The target is riboflavin kinase from Cyanophyceae.

Target sequence: MNTDPSSKFFSTTATTSVTGKVVPGYQVASGLGKNSPYPAGTIALQTPHFAALGVDLSPFYPGTLNVSIAPYRFALLPPVTLHQVKWSPGHDAESFSFVPIRFIWQQQTAVGLIYYPCPETKIDHFQDPSVIELLLPKIRDITYGDRVTLIASASELIIKS

Starting binder: MSEEEELLREFRELIRELAEKYGVSEEEVEDMLLDSMERMPAKSPAAAMRLVLALYEAPPDPEAYFKRQRRRYRRRRRRR

This is the structural model for those sequences.
Amino acid sequence: MNTDPSSKFFSTTATTSVTGKVVPGYQVASGLGKNSPYPAGTIALQTPHFAALGVDLSPFYPGTLNVSIAPYRFALLPPVTLHQVKWSPGHDAESFSFVPIRFIWQQQTAVGLIYYPCPETKIDHFQDPSVIELLLPKIRDITYGDRVTLIASASELIIKS
Amino acid sequence: MSEEEELLREFRELIRELAEKYGVSEEEVEDMLLDSMERMPAKSPAAAMRLVLALYEAPPDPEAYFKRQRRRYRRRRRRR
Repeated sequence: MNTDPSSKFFSTTATTSVTGKVVPGYQVASGLGKNSPYPAGTIALQTPHFAALGVDLSPFYPGTLNVSIAPYRFALLPPVTLHQVKWSPGHDAESFSFVPIRFIWQQQTAVGLIYYPCPETKIDHFQDPSVIELLLPKIRDITYGDRVTLIASASELIIKS
Repeated sequence: MSEEEELLREFRELIRELAEKYGVSEEEVEDMLLDSMERMPAKSPAAAMRLVLALYEAPPDPEAYFKRQRRRYRRRRRRR
């Protein structure tokens, strides 16, 4: 019996663990200016639409914490994908996948979700294959360059070299 | 014990814990959680259940989250 006492919802599931570095996000850098046709924080605009489909993200900070696992890359076998979500009149419908994770930084742990806009439905959004976007509660004092550990189900998150 | 059997045990335990903590019947809590799962386009019932478990563990204010889910659930029932 090798159950991690700090991770109840992973207690019987084989897990994958990966360490990465906190990096700036494309959405934070590109979607927040007065020149943007989008209000600040596209996550905030999407949240009511996800909640209508049973994925209520209201506990999370309305932006992503981005973690680079370079030089490794990742793939997902997501448990939930919300298909063809029309979250803005100015965008075609998009699909979004979510994977539960446990996030560890220093003595702080949190449960969150990998946020993954599905590439086949995205329009003009670059998505780095080594950068995992996370929805988490606000993590105090964390900054770019900090090293963090992600734990997810091995059947849902796959790390590639 | 199979991964699915343990998942069901954890799900039943969540129902019991929420009911006890917030003074709501286990039947209403179960209906709330099943309603969320049925609305969710998961690849399997087990997948939906795992996401629900994570969503109830993640919030820094679990009481606010529970009350919000209950309000949404009750509104949906009234509109039917």

All structures and outcomes here are computed predictions, not assay measurements.

## Round 1: E3D, L51K, Y65R

In the starting design, our first template, binder E3 touches target T13, L51 rests on target V80 and P100, and Y65 lies against target D56 and P59. Next to the template, the variant is predicted to bind far worse. It cannot be placed reliably on the target. One plausible cause is that L51K brings a charge into a nonpolar patch.

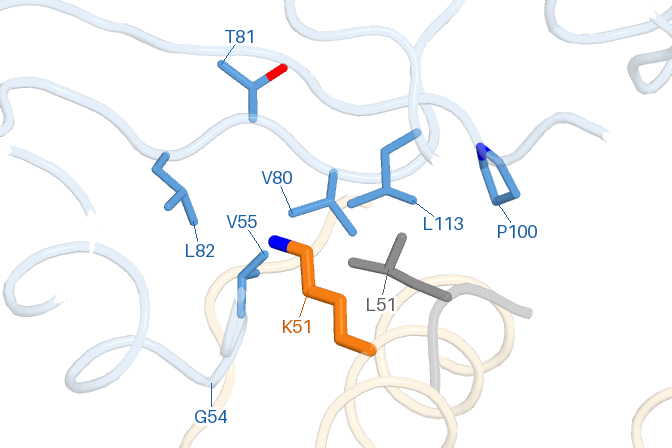
L51K overlaid on the template's pose, with the old side chain gray, the new one orange and target residues including V55, V80 and P100 blue. These views use one predicted model apiece and draw its polar contacts as dashes; some don't hold up in repeat predictions, and the text doesn't count them.

## Round 2: A47T, Q69R, R72E

Binder A47 touches target P79, Q69 hydrogen-bonds to target D56, and R72 grazes target A51 and D56. These changes make for a far worse predicted binder. R69 forms a salt bridge with target D56, but E72 puts a negative charge beside that same aspartate. Repulsion may outweigh the new pairing.

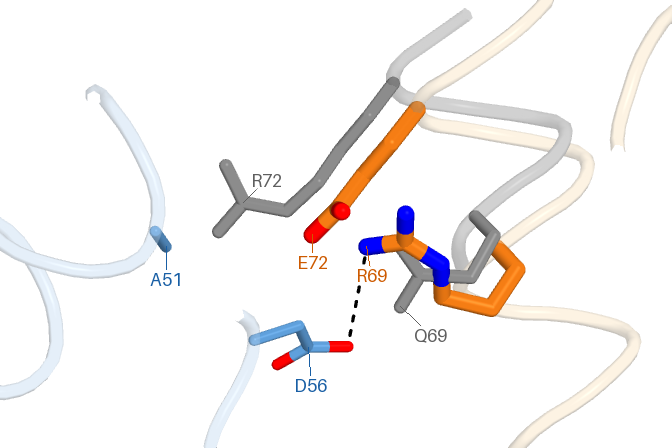
Q69R and R72E beside target A51 and D56.

## Round 3: K43V, R50N, A54M

Binder K43 shares a backbone hydrogen bond with target P79, R50 pairs with target E156, and A54 sits against target F9 and P100. This binder is expected to bind much more weakly than the template. No dependable complex emerges. Losing the salt bridge could contribute, as could crowding by methionine.

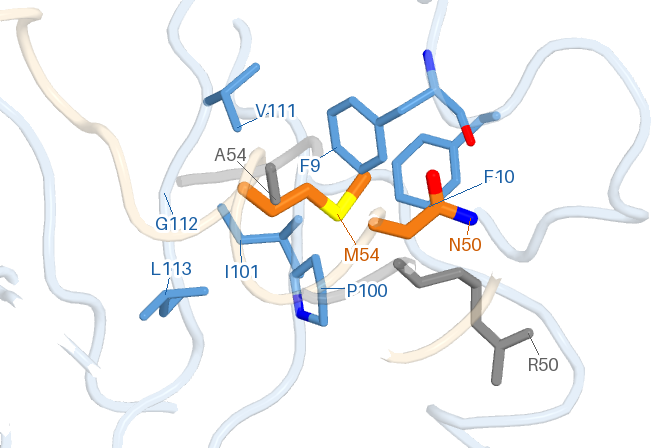
A54M and R50N overlaid on the template's pose, near target F9, P100 and V111.

## Round 4: L55R, Y65F

Binder L55 contacts target F60, and Y65 contacts target D56 and P59. Compared with the template, the variant has far worse modelled binding. Its placement is uncertain, but a charged arginine probably suits the nonpolar surface around target F60 poorly.

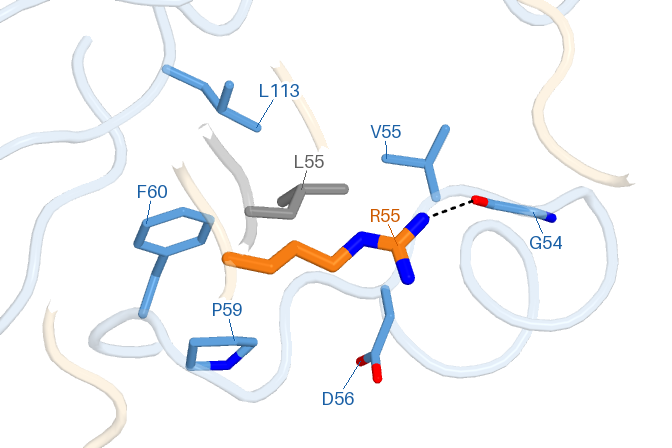
L55R among target V55, D56, F60 and L113.

## Round 5: E6S, R50M, L55A

Binder E6 touches target T12, R50 forms a salt bridge with target E156, and L55 meets target F60. Together, the changes yield a much poorer predicted binder. The complex is too uncertain to read. Removing a charge pair while shrinking a hydrophobic side chain may cost too much.

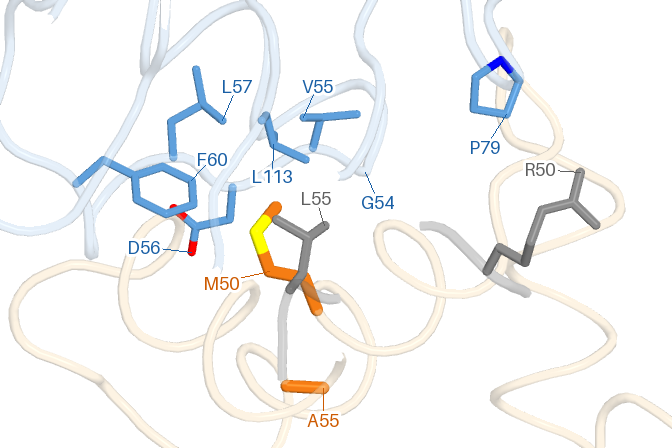
L55A and R50M overlaid on the template's pose, with target F60, P79 and L113.

## Round 6: L51A, R68V

Binder L51 lies on target V80 and P100, while R68 makes a salt bridge to target D56 and a hydrogen bond to target S58. This binder is computed to bind far more weakly than the template. It finds no reliable position. Alanine probably underfills the nonpolar patch, and valine cannot replace arginine's polar bonds.

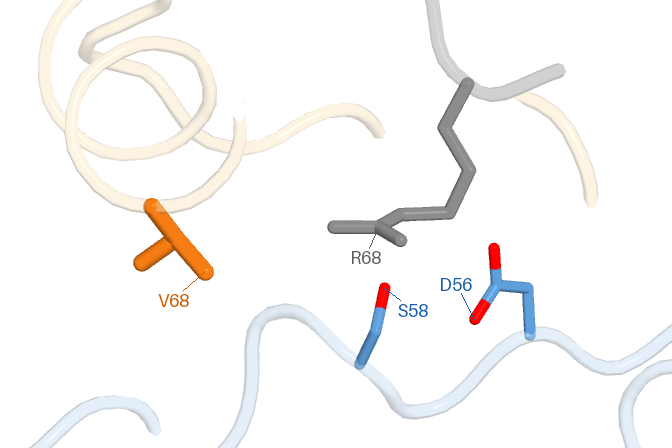
R68V overlaid on the template's pose, beside target D56 and S58.

## Round 7: R39A, K43P

Binder R39 hydrogen-bonds to the backbone of target A52, and K43 bonds backbone to backbone with target P79. Next to the template, the variant is predicted to bind far worse. Its contacts cannot be trusted. Alanine lacks arginine's reach and proline has no backbone NH, but this round cannot show which matters.

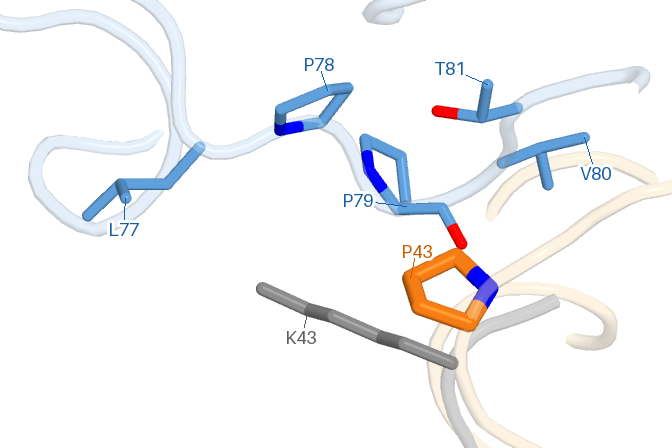
K43P overlaid on the template's pose, near target P78, P79 and V80.

## Round 8: E6K, A64K

Binder E6, in helix 1, rests against target T12, while A64, in helix 4, has no lasting target contact. These changes make for a better predicted binder, and both enter the template. K6 only brushes target S11 and T12, K64 has no steady partner, and binder E10 loses its hydrogen bond to target S11. The contacts do not explain the gain.

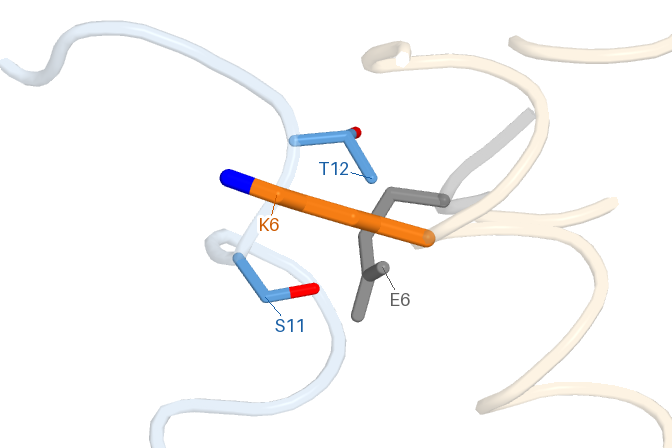
E6K beside target S11 and T12.

## Round 9: P41L, E57K, R72M

Binder P41 touches target V80 and L82, E57 pairs with target R102 and touches target V111, and R72 skims target A51 and D56. This binder is expected to bind much more weakly than the template. L41 loses its contacts, M72 stays marginal, and K57 keeps target V111 but loses the salt bridge. Reversing the charge near target R102 is a plausible cause, though it is not tested alone.

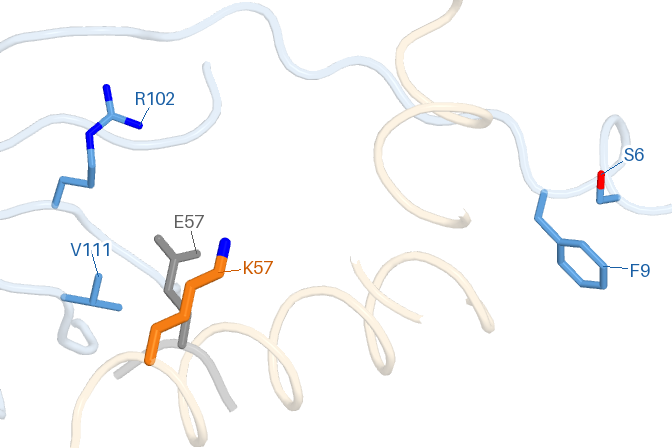
E57K with target F9, R102 and V111.

## Round 10: E10L, P41A, P59A

Binder E10 touches target K8. In the loops, binder P41 meets target V80 and L82, and binder P59 meets the target's own P59. Next to the template, the variant is predicted to bind better, so all three changes carry forward.

L10 touches target K8 and T12, A59 keeps its contact, and A41 just grazes target T81. Nearby, binder R39 and M40 gain contacts with target L53 and G54, respectively. Removing the proline at 41 may let the end of helix 2 settle closer.

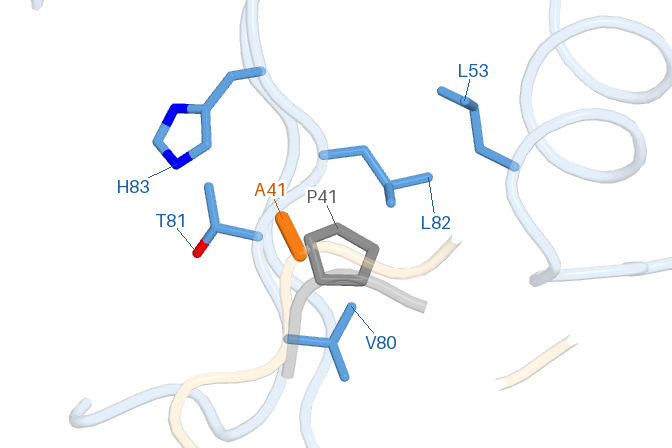
P41A near target V80, T81 and L82.

## Round 11: R39M, A41G, K43P

Binder R39 bonds to the backbone of target A52 and touches target L53, A41 grazes target T81, and K43 bonds to the backbone of target P79. The changes make for a better predicted binder, which becomes the template.

M39 lies against target L53 and G54, G41 has no steady contact, and P43 scarcely reaches target P79. Binder E57 gains a hydrogen bond to the backbone of target F9. Methionine's nonpolar contact and a reshaped loop may outweigh the lost bonds. K43P also appears in round 7, so a change from a losing set can be tolerated in other company.

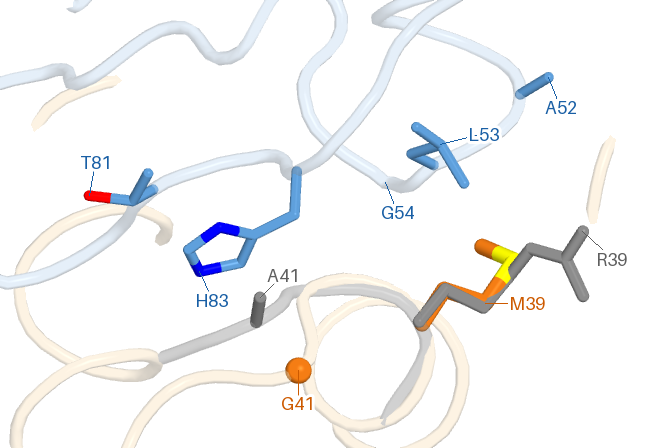
R39M and A41G with target A52, L53, G54 and T81.

## Round 12: M39V, M40L, R72Y

Binder M39 covers target L53 and G54, M40 touches target G54, V55 and V80, and R72 now pairs with target D56. This binder is computed to bind far more weakly than the template. V39 loses its contacts, and L40 loses target V55. Y72 trades the salt bridge for hydrogen bonds to the backbone of target A52 and G54. These apparently cannot make up for the charge pair and the methionines' reach.

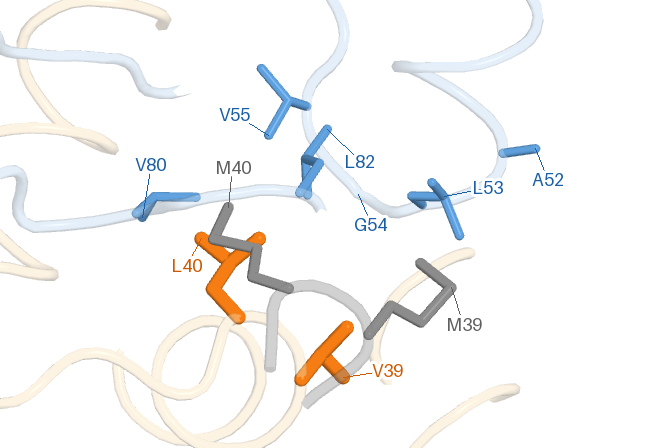
M40L and M39V near target L53, G54, V55 and V80.

## Round 13: E3D, M39R, R50M

Binder E3 hydrogen-bonds to target T13 and A14, M39 touches target L53 and G54, and R50 meets target F9 and E156. Relative to the template, the variant is predicted to bind worse. D3 touches only target T12, R39 regains its bond to target A52, and M50 keeps target F9 without the salt bridge. Lost polar bonds at 3 and 50 may contribute, as may giving up M39.

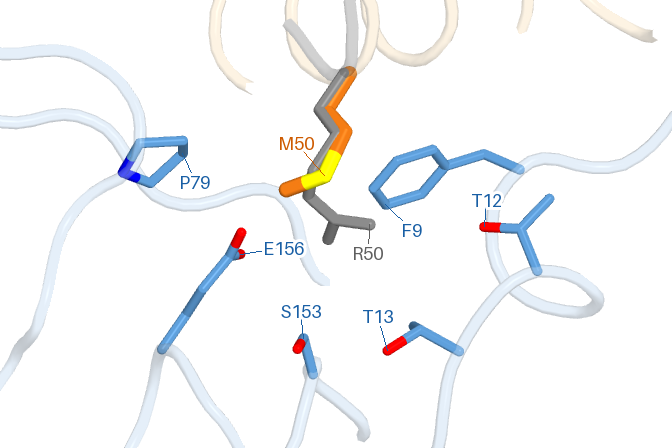
R50M with target F9, S153 and E156.

## Round 14: M39K, A42R, Y65F

Binder M39 rests on target L53 and G54, A42 brushes target P79 and V80, and Y65 now hydrogen-bonds to the backbone of target D56. These changes give a worse predicted binder. K39 keeps only target L53, and R42 finds no steady partner. F65 still touches target D56 and P59 but lacks the bonding hydroxyl. The losses at 39 and 65 could both matter.

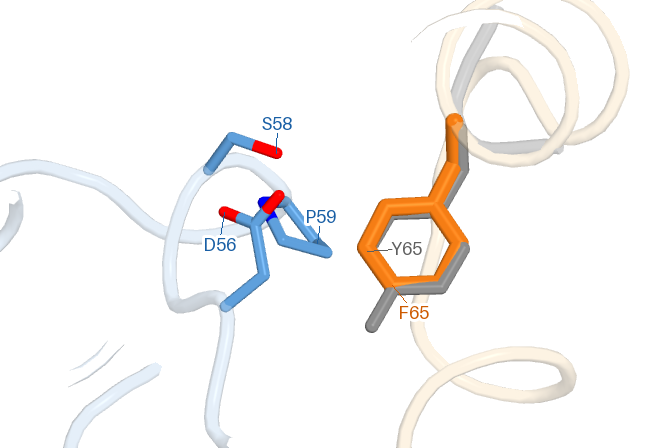
Y65F beside target D56, S58 and P59.

## Round 15: A58M, Y65H

Binder A58 sits against target F60 and V111, while Y65 engages target D56 and P59. This binder is expected to bind far more weakly than the template. M58 additionally reaches target G112 and L113, but H65 loses the hydrogen bond and target P59, and binder L55 leaves target F60. The added bulk at 58 may wedge the surfaces apart.

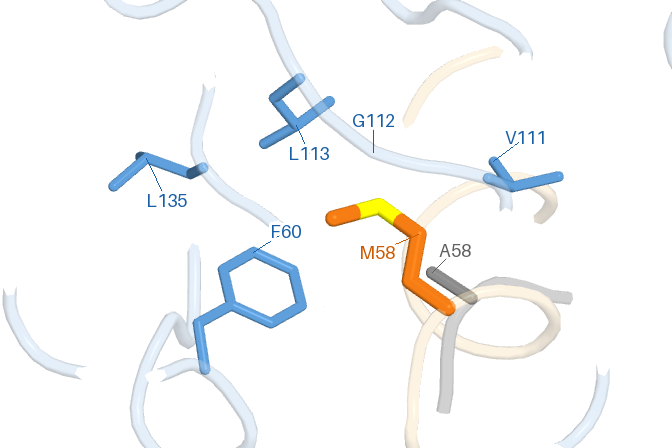
A58M among target F60, V111, G112 and L113.

## Round 16: L10F, L53F, R68S

Binder L10 touches target K8, binder L53 touches target F9, and R68 bonds to target D56 and S58. Next to the template, the variant is predicted to bind worse. Both phenylalanines keep their contacts and F10 adds target T12, but S68 hardly reaches target D56. Losing arginine's bonds is a likely cause, although binder E3 also loses its hydrogen bonds.

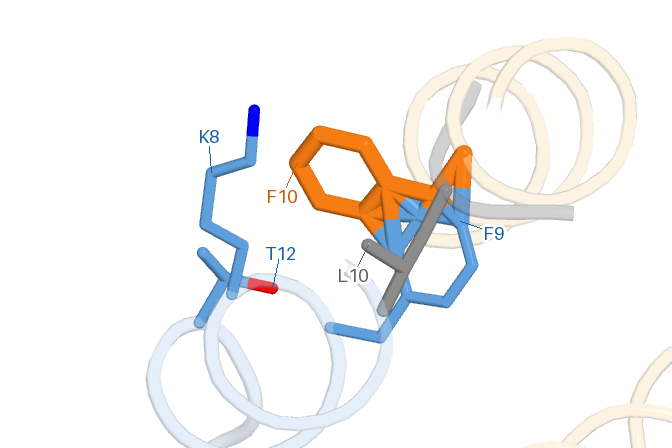
L10F near target K8, F9 and T12.

## What the target wants

The best design is the template from round 11, predicted to bind far better than the start. It carries E6K, E10L, R39M, P41G, K43P, P59A and A64K.

Final binder: MSEEEKLLRLFRELIRELAEKYGVSEEEVEDMLLDSMEMMGAPSPAAAMRLVLALYEAAPDPEKYFKRQRRRYRRRRRRR

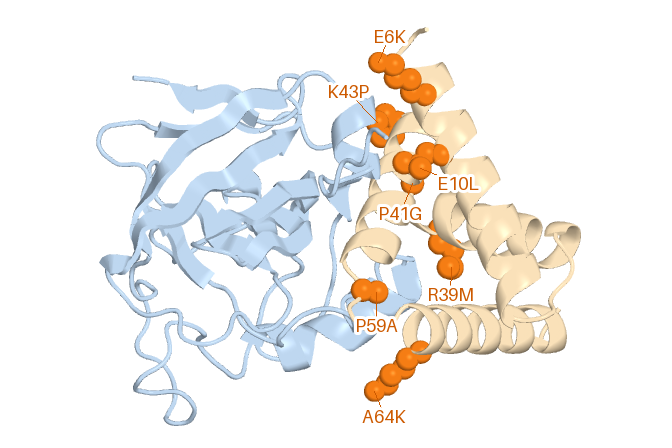
The final complex, with the target pale blue, the binder pale orange and side chains that differ from the start as orange spheres.

The predictions favor a nonpolar face on binder helix 3, with leucines at 51 and 55 and alanines at 54 and 58, covering target F9, V55, F60, V80, P100, V111 and L113. Long, flexible methionines at binder 39 and 40 extend that face over target L53 and G54. The gains come around this core, in sets that include leucine at 10 and a small residue at 41.

The favored polar contacts cluster on target D56, which takes salt bridges from binder R68 and R72 and hydrogen bonds from binder Y65 and Q69. Elsewhere, binder R50 pairs with target E156, and binder E3 and E57 hydrogen-bond to the target's N-terminal segment.

The predictions disfavor charged or smaller residues at binder 51 and 55, bulk at 54 and 58, short side chains at 39, a positive charge at 57, an acid beside target D56, and replacing Y65 or the arginines at 50, 68 and 72. Because every round combines changes, each of these preferences remains an inference.